# Changing a nanobody against a GIY-YIG nuclease family protein

The target, a GIY-YIG nuclease family protein from an Acetobacteraceae bacterium: MPSSGMGRYYPLTNEEISQAVKVTRPGAYALGHINKGSAFCVDYIGRSDADLADCLKKHAEAKQYPYFKFMCLKSAKAAFEKECNLYHDFKPDGNDKHPEDSKGNTKEKCPRCPKI

The starting nanobody, numbered sequentially along its chain: QVQLQESGGGLVQAGSSLRLACAATGSISDIYSAGWYRQAPGKQRGMVAIIRRRLGTLYADSVKGRFTISRDNAKNTVYLQMNSLKPEDTATYYCHALDLTSSVSYPDFTSYWGQGTQVTVSS

Here is the predicted structure of the unmutated complex.
Amino acid sequence: MPSSGMGRYYPLTNEEISQAVKVTRPGAYALGHINKGSAFCVDYIGRSDADLADCLKKHAEAKQYPYFKFMCLKSAKAAFEKECNLYHDFKPDGNDKHPEDSKGNTKEKCPRCPKI
Amino acid sequence: QVQLQESGGGLVQAGSSLRLACAATGSISDIYSAGWYRQAPGKQRGMVAIIRRRLGTLYADSVKGRFTISRDNAKNTVYLQMNSLKPEDTATYYCHALDLTSSVSYPDFTSYWGQGTQVTVSS
């Protein structure tokens, strides 16, 4: 079972997001559920290039996943790289394609595979 | 674009079963999720059951073991089999499909709703 390196999980609600993610920063996140053994199971991997809390709140409002983990990161590039590593580590069923780089001409590269 | 049409609601006695159907125009086999929400007067609309792309089903705790969601891709239809109905299941039931067109920075969710079908369960 791979590790996300993201610490504890939280209920995916606006209230929990506001209490846990108090700064406007890029970051990576995992959305998921708790299995019968009380372990967090990754269902979806994503990132935010700017405001992780606001991105997570969109997911909370969509009500598709009960729990999340997150990691604030120092840049959009770091967030993309972490998202890529998580995607390759977990290959979650909720993701249908590889993470996309930031829009524009930035040459962000996945650390795990050729960019496609 | 997805358009949704519900059928199968009605007035039934407690303990009865009903089967709701939601016929879609446009494919729902690739949609992010599809399913059923319900709203009773004076209450917030709440999730009942959804089928998530590649992740299976999610049920509200209040309906687990009594309701079963399924999808027939050939008929482009989502079903809700409702068994052991209780008066507290009385609500307008809405078919819902959810699409996600962006996963970077701001997820861009698009909701499609049916018009709703009334289910009334008498004691």
């Amino acid at each position: 079972m791979p590790s996300s390196g993201m610490g504890r999980y939280y209920p995916l609600t606006n209230e929990e997001i506001s209490q846990a993610v108090k700064v406007t920063r890029p970051g990576a996140y995992a959305l998921g559920h708790i299995n019968k053994g009380s372990a967090f199971c990754v269902d979806y991997i994503g990132r935010s290039d700017a405001d992780l809390a606001d991105c997570l709140k969109k997911h909370a409002e969509a009500k598709q996943y009960p729990y999340f983990k997150f990691m604030c990161l120092k840049s959009a590039k770091a967030a993309f790289e972490k998202e890529c590593n998580l995607y390759h580590d977990f290959k979650p069923d909720g993701n249908d394609k590889h993470p996309e780089d930031s829009k524009g001409n930035t040459k962000e590269k996945c650390p795990r595979c050729p960019k496609i | 674009q997805v358009q949704l049409q519900e059928s199968g609601g009605g007035l039934v006695q407690a303990g009865s079963s009903l089967r709701l159907a939601c016929a879609a125009t446009g494919s729902i086999s690739d949609i992010y999720s599809a399913g059923w929400y319900r709203q009773a007067p004076g209450k917030q609309r709440g999730m009942v059951a959804i089928i998530r792309r590649r992740l299976g089903t999610l049920y509200a705790d209040s309906v687990k073991g009594r309701f079963t969601i399924s999808r027939d891709n050939a008929k482009n239809t989502v079903y809700l089999q409702m068994n052991s109905l209780k008066p507290e299941d009385t609500a307008t039931y809405y078919c819902h499909a959810l699409d996600l067109t962006s996963s970077v920075s701001y997820p861009d969710f698009t909701s499609y709703w049916g018009q709703g079908t009334q289910v009334t369960v008498s004691s």

All structures and outcomes here are computed, not measured, and real binding may differ.

## CDR3 and the neighbouring loops

Problem. Does Ala34→Met + Leu100→Phe + Ser103→Thr + Val104→Thr in the binder favour binding or disfavour it?

Solution. It favours predicted binding, and this mutant becomes the incumbent, the design on which further changes are made. Leu100 only grazes target Tyr44, whereas Phe100 rests against target Tyr44 and His59, plausibly because a ring suits these aromatic neighbours. Met34 has no stable target contact, and both threonines merely brush target Glu100. No single change can take the credit.

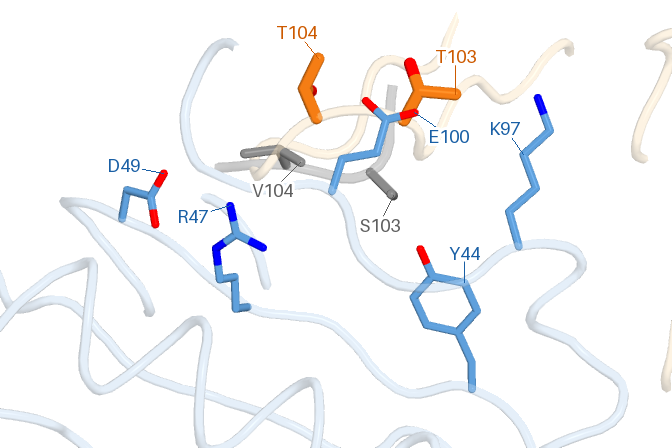
Val104→Thr + Ser103→Thr, with old side chains gray, new ones orange, and target Tyr44, Arg47, Asp49, Lys97 and Glu100 blue. Throughout, dashed lines are the polar contacts of just the one model drawn; the discussion ignores those that don't recur across predictions.

Problem. Does Thr103→Tyr + Phe109→Trp weaken or strengthen binding?

Solution. It greatly weakens predicted binding, so the incumbent stays. Phe109 lies against Lys58, His59 and Ala62 on a target helix; tryptophan trades His59 for target Gln64. Tyr103 remains peripheral, and binder Ser105 loses a hydrogen bond to target Asp49. The larger ring at 109 may fit the helix poorly.

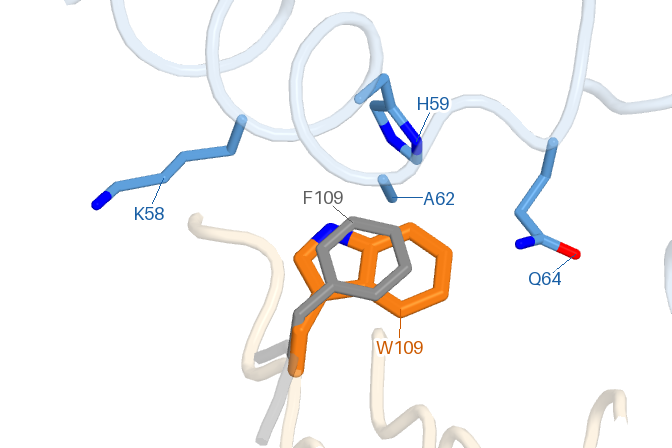
Phe109→Trp beside target Lys58, His59, Ala62 and Gln64.

Problem. Would Leu55→Ser + Leu98→Ser + Phe100→Trp + Tyr106→Glu likely compromise the binder's hold?

Solution. Yes, severely, by prediction. In the incumbent, Leu55 meets target His33 and Tyr65, Leu98 meets target Ala62 and Gln64, and Tyr106 hydrogen-bonds to target Asp54. The mutant cannot be placed reliably, so lost hydrophobic packing is only a possible cause.

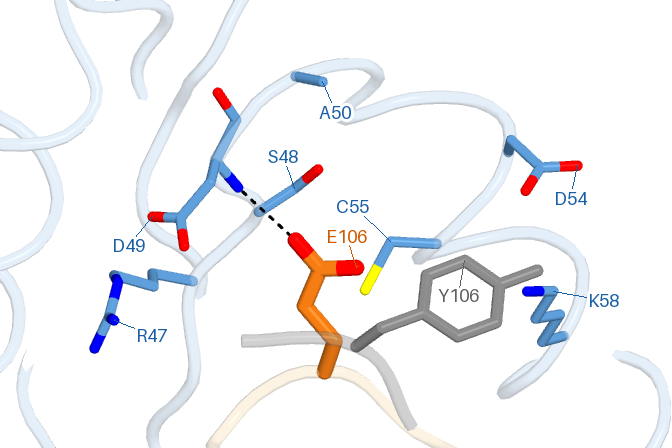
Tyr106→Glu with nearby target residues, including Asp49, Asp54, Cys55 and Lys58.

Problem. Is Asp99→Glu + Ser102→Gly deleterious to binding?

Solution. No, it is predicted to be advantageous, and both changes join the incumbent. Neither new residue contacts the target steadily, so local contacts do not explain the gain. Elsewhere, binder Arg52 regains a hydrogen bond to the backbone of target Gln64, binder Leu55 shifts from target His33 to Asp43, and binder Arg54 exchanges its salt bridge with target Asp96 for packing.

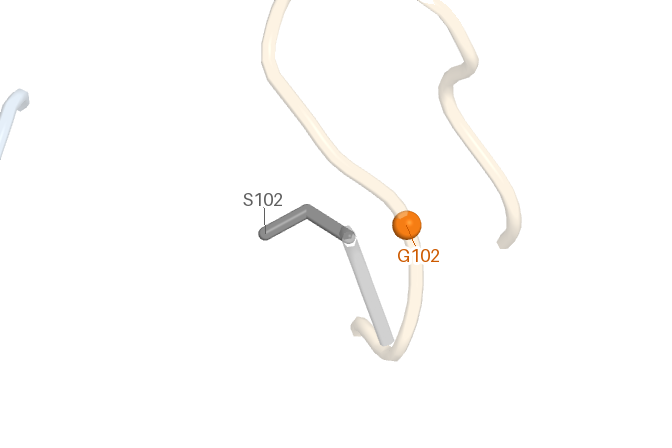
Ser102→Gly, with the old binder laid onto the new pose and no target residue close enough to draw.

Problem. Does Leu98→Val + Ser105→Glu favour binding or disfavour it?

Solution. It disfavours modelled binding. Val98 keeps leucine's contact with target Gln64. Ser105 leans on target Arg47, and glutamate adds a salt bridge there but also approaches the negative target Asp49, so repulsion may offset the attraction. Binder Thr104 also loses its backbone hydrogen bond with target Arg47.

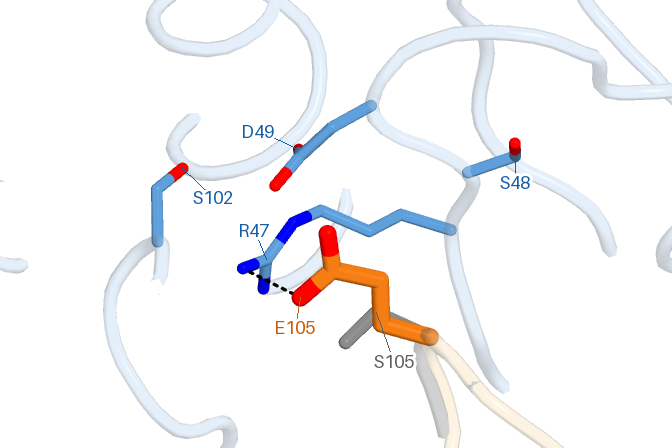
Ser105→Glu beside target Arg47, Ser48, Asp49 and Ser102.

Problem. Does Phe109→Met weaken or strengthen binding?

Solution. It weakens computed binding sharply. Methionine still reaches target His59 and Ala62 and adds Lys58, while binder Tyr32 stops packing against target Gln64. Touching more residues is no guarantee of fit: a flexible chain probably replaces a flat, rigid ring poorly here.

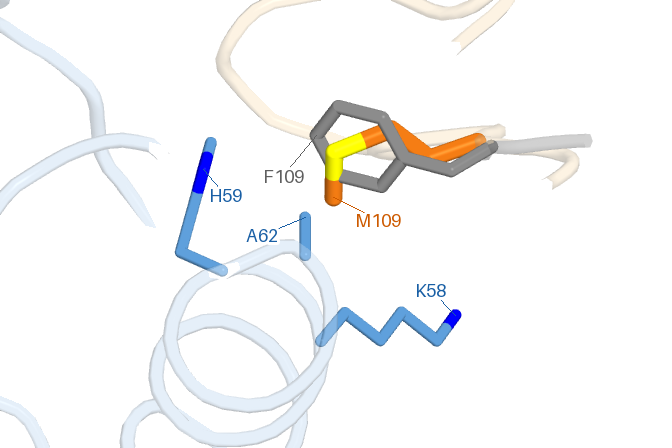
Phe109→Met beside target Lys58, His59 and Ala62.

## CDR2 and CDR3 along the target's loops and helix

Problem. Would Arg53→Tyr + Arg54→Asp + Leu55→Ile + Leu98→Pro likely compromise the hold?

Solution. Yes, the expected hold is far looser. Arg53's salt bridge with target Asp96 disappears, as does Arg54's hydrogen bond to the backbone of target Asp93. Ile55 and Pro98 keep the leucines' partners. Removing two positive charges and adding a negative one probably suits this acidic loop badly, although contacts also shift around target Lys63, Gln64 and Tyr65.

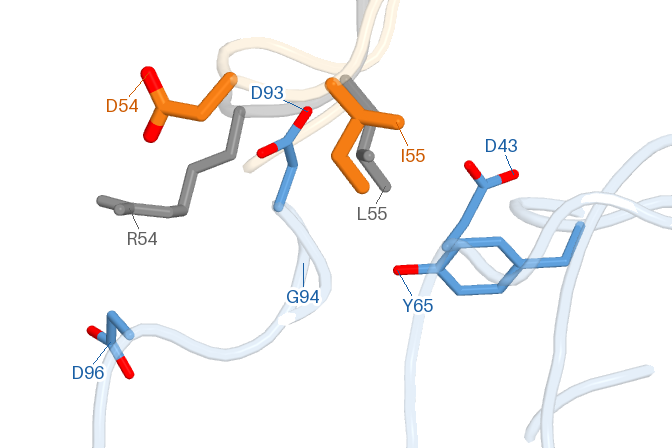
Leu55→Ile + Arg54→Asp beside target Asp43, Tyr65, Asp93, Gly94 and Asp96.

Problem. Is Leu98→Ile + Pro107→Asp deleterious to binding?

Solution. Yes, it is predicted to be highly deleterious. Leu98 contacts target Gln64, and Pro107 nestles against target Cys55, Lys58 and His59. The mutant has no dependable placement, but exchanging a rigid, nonpolar ring for a charge could disturb both loop shape and packing.

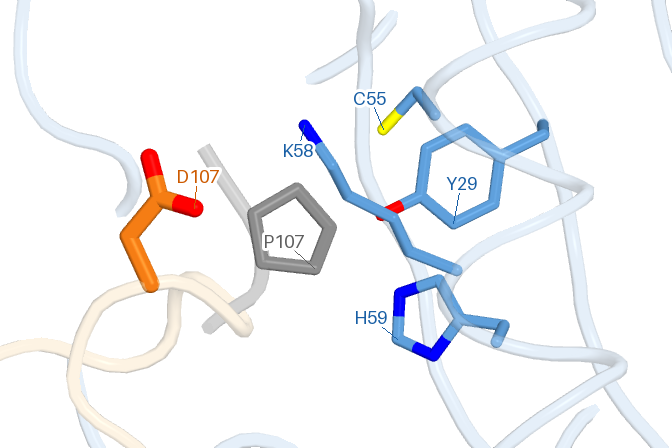
Pro107→Asp laid onto the earlier design's pose, with target Tyr29, Cys55, Lys58 and His59.

Problem. Does Arg54→Lys + Leu55→Val + Phe100→Met + Pro107→Ser favour binding or disfavour it?

Solution. It disfavours predicted binding. Lys54 forms a salt bridge with target Asp96, and Met100, like Phe100 in this incumbent, only skims target Tyr44. However, Leu55 spans target Asp43, Tyr65, Asp93 and Gly94, whereas valine reaches only Asp93, and Ser107 hardly meets the helix that proline rests on. Sparser packing is a plausible cause.

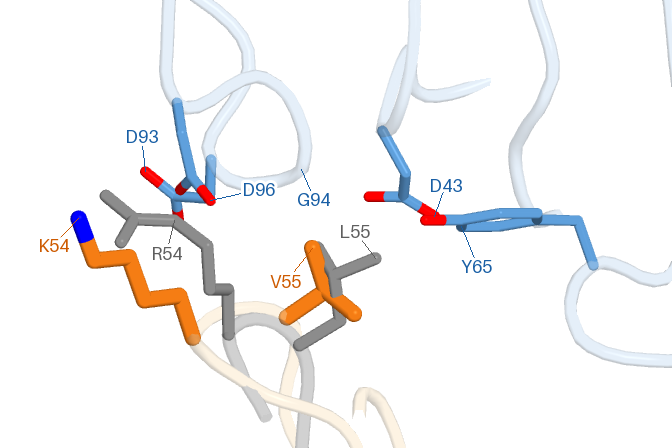
Leu55→Val + Arg54→Lys beside target Asp43, Tyr65, Asp93, Gly94 and Asp96.

Problem. Does Leu55→Phe + Phe109→Ile weaken or strengthen binding?

Solution. It greatly weakens modelled binding. Phe55 retains target Asp43 and Tyr65 but loses Asp93 and Gly94, while Ile109 exchanges target His59 for Lys58. Both positions remain hydrophobic, which suggests that shape matters too.

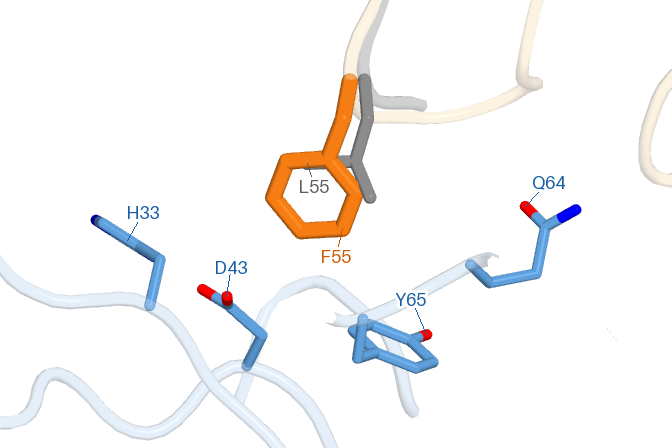
Leu55→Phe, with the old binder laid onto the new pose, beside target His33, Asp43, Gln64 and Tyr65.

Problem. Would Phe100→Trp + Ser105→Gln likely compromise the hold?

Solution. Unlikely; the predicted hold is about the same, and the incumbent stays. Trp100 settles against target Tyr44 and His59, and Gln105 keeps target Arg47 while adding a hydrogen bond to the backbone of target Asp101. Binder Thr104 loses contacts with target Tyr29, Tyr44 and Arg47, so gains and losses may cancel.

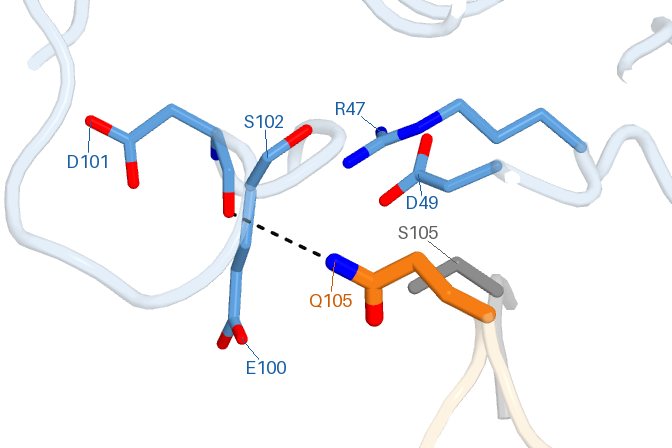
Ser105→Gln beside target Arg47, Asp49, Glu100, Asp101 and Ser102.

Problem. Is Ile50→Ala + Phe100→Ile deleterious to binding?

Solution. No, it is computed to be roughly neutral, and neither change is kept. Ile50's packing against target Gln64 and Phe100's light touch on target Tyr44 both vanish. They may be dispensable, or offset by gains such as binder Arg54's salt bridge with target Asp96.

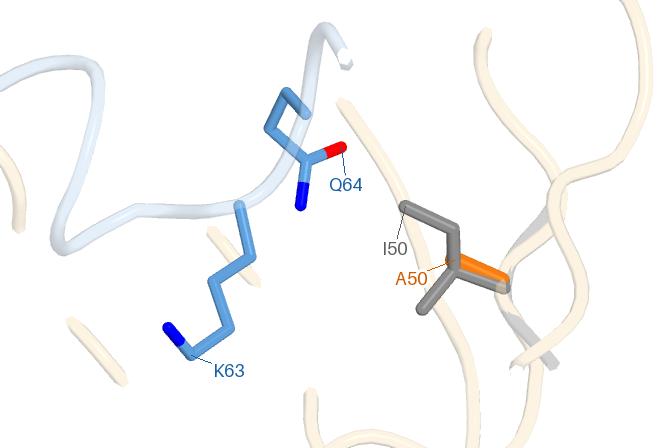
Ile50→Ala beside target Lys63 and Gln64.

Problem. Does Arg52→Gln + Leu55→His + Tyr106→His + Phe109→Ile favour binding or disfavour it?

Solution. It strongly disfavours predicted binding. Tyr106 only brushes target Asp49 in the incumbent, but Arg52 bonds to the backbone of target Gln64, and Leu55 and Phe109 supply packing. Disturbing these together may be too much, though the mutant's position is too uncertain to give new contacts.

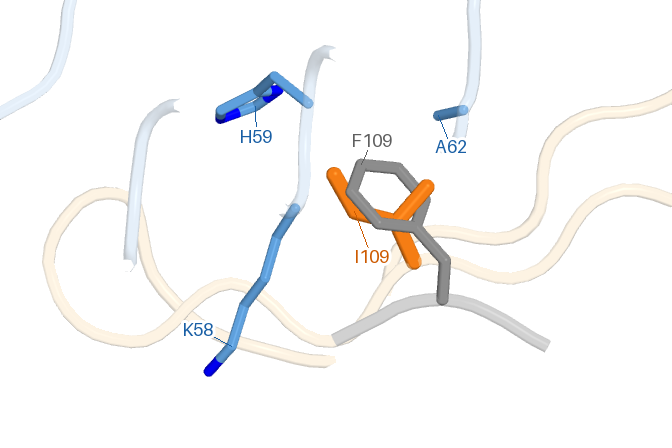
Phe109→Ile with target Lys58, His59 and Ala62.

## CDR1 and CDR3 around target Gln64 and Tyr44

Problem. Does Tyr32→Leu weaken or strengthen binding?

Solution. It strengthens predicted binding, and this mutant becomes the incumbent. Leucine keeps the packing against target Gln64 but gives up tyrosine's hydrogen bond to target Tyr65, and binder Arg54 stops packing against target Asp96. The contacts do not explain the gain; perhaps the smaller side chain fits more easily.

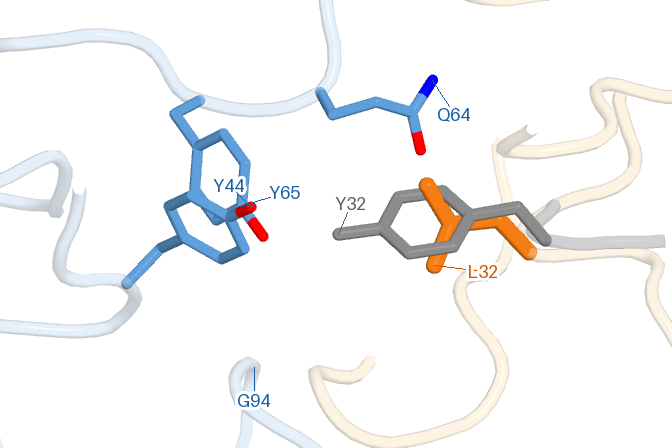
Tyr32→Leu beside target Tyr44, Gln64, Tyr65 and Gly94.

Problem. Would Phe100→Gly + Thr104→Asn + Ser105→Asp + Pro107→Glu likely compromise the hold?

Solution. Yes, the modelled hold suffers heavily. Thr104 lies against target Tyr44, hydrogen-bonds to target Glu83, and bonds through its backbone to target Tyr29 and Arg47; asparagine only meets target Pro99. Asp105 sits near the like charge of target Asp49, and Gly100 has no stable contact. Glu107 bonds to target Tyr44 but leaves Cys55 and Lys58. Any of these could contribute.

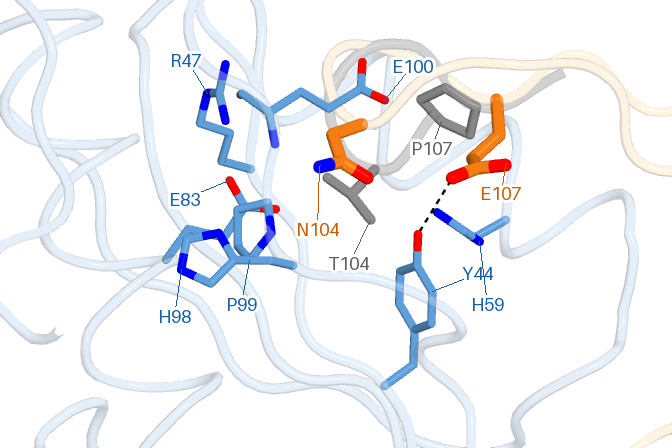
Thr104→Asn + Pro107→Glu with target residues including Tyr44, Arg47, His59, Glu83 and Pro99.

Problem. Is Phe100→Tyr deleterious to binding?

Solution. Yes, the predicted loss is large. Tyrosine turns a glancing contact into a hydrogen bond with target Tyr44 and packing against Tyr44 and His59. Meanwhile, binder Ser33 loses its bond to target Gln64, and binder Thr104 loses target Tyr29 and Tyr44. The roughly neutral Trp100 + Gln105 mutant loses those Thr104 contacts too, so neither they nor bulk suffice as an explanation. The hydroxyl may shift the wider interface.

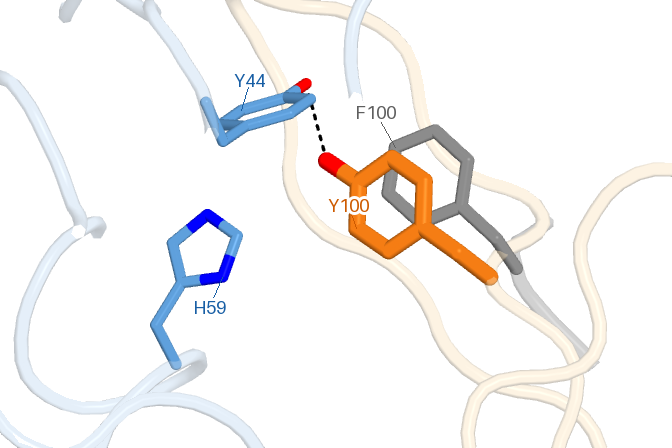
Phe100→Tyr beside target Tyr44 and His59.

Problem. Does Ser33→Gly favour binding or disfavour it?

Solution. It disfavours computed binding. Serine hydrogen-bonds to target Gln64, which glycine scarcely reaches. The missing bond probably accounts for the loss, though added backbone flexibility could contribute.

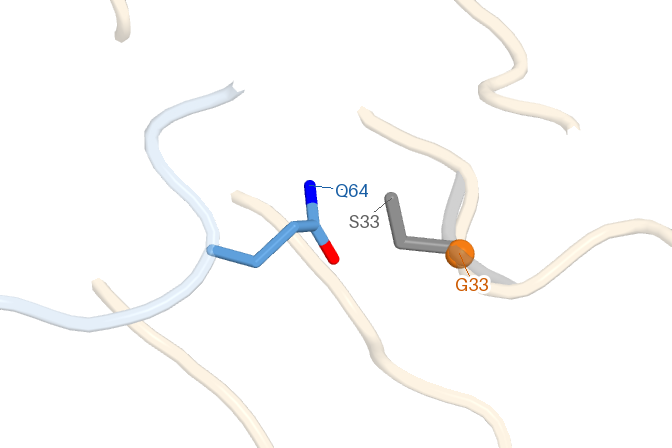
Ser33→Gly beside target Gln64.

## The whole interface

The best design overall is the last incumbent: QVQLQESGGGLVQAGSSLRLACAATGSISDILSMGWYRQAPGKQRGMVAIIRRRLGTLYADSVKGRFTISRDNAKNTVYLQMNSLKPEDTATYYCHALEFTGTTSYPDFTSYWGQGTQVTVSS

It carries Tyr32→Leu + Ala34→Met + Asp99→Glu + Leu100→Phe + Ser102→Gly + Ser103→Thr + Val104→Thr. Its interface is confidently modelled, and its predicted binding is far better than the starting nanobody's.

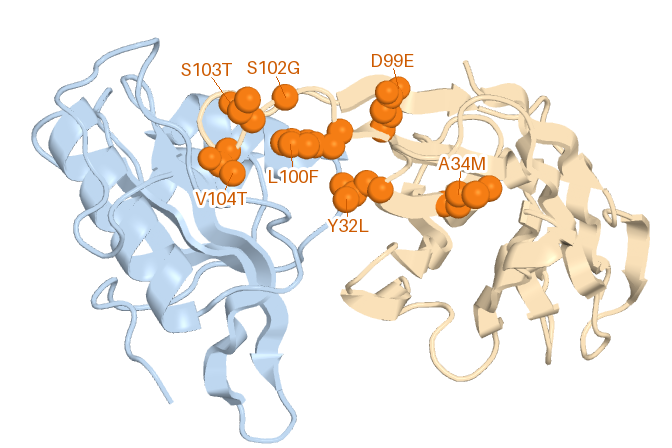
The final complex, with the target pale blue, the binder pale orange, and side chains that differ from the start as orange spheres.

Around target Gln64, the predictions favour leucine over tyrosine at binder position 32 and a hydrogen-bonding serine at 33, accompanied by binder Arg52 and Leu98. Against the target helix bearing His59 and Ala62, they favour phenylalanine at binder position 109. Single changes support the choices at 32, 33 and 109.

Combined changes suggest the rest less firmly. The target's acidic Asp93–Asp96 loop appears to want positive side chains at binder positions 53 and 54, with leucine at 55 reaching across to target Tyr65. In CDR3, the predictions favour Pro107 against the helix, Thr104 bonding to target Tyr29, Arg47 and Glu83, and an uncharged polar residue at 105.

They argue against acidic side chains at binder positions 54, 105 and 107, methionine at 109, and tyrosine at 100, although other hydrophobic residues can be tolerated at 100. An added contact is best judged by what happens across the whole predicted interface.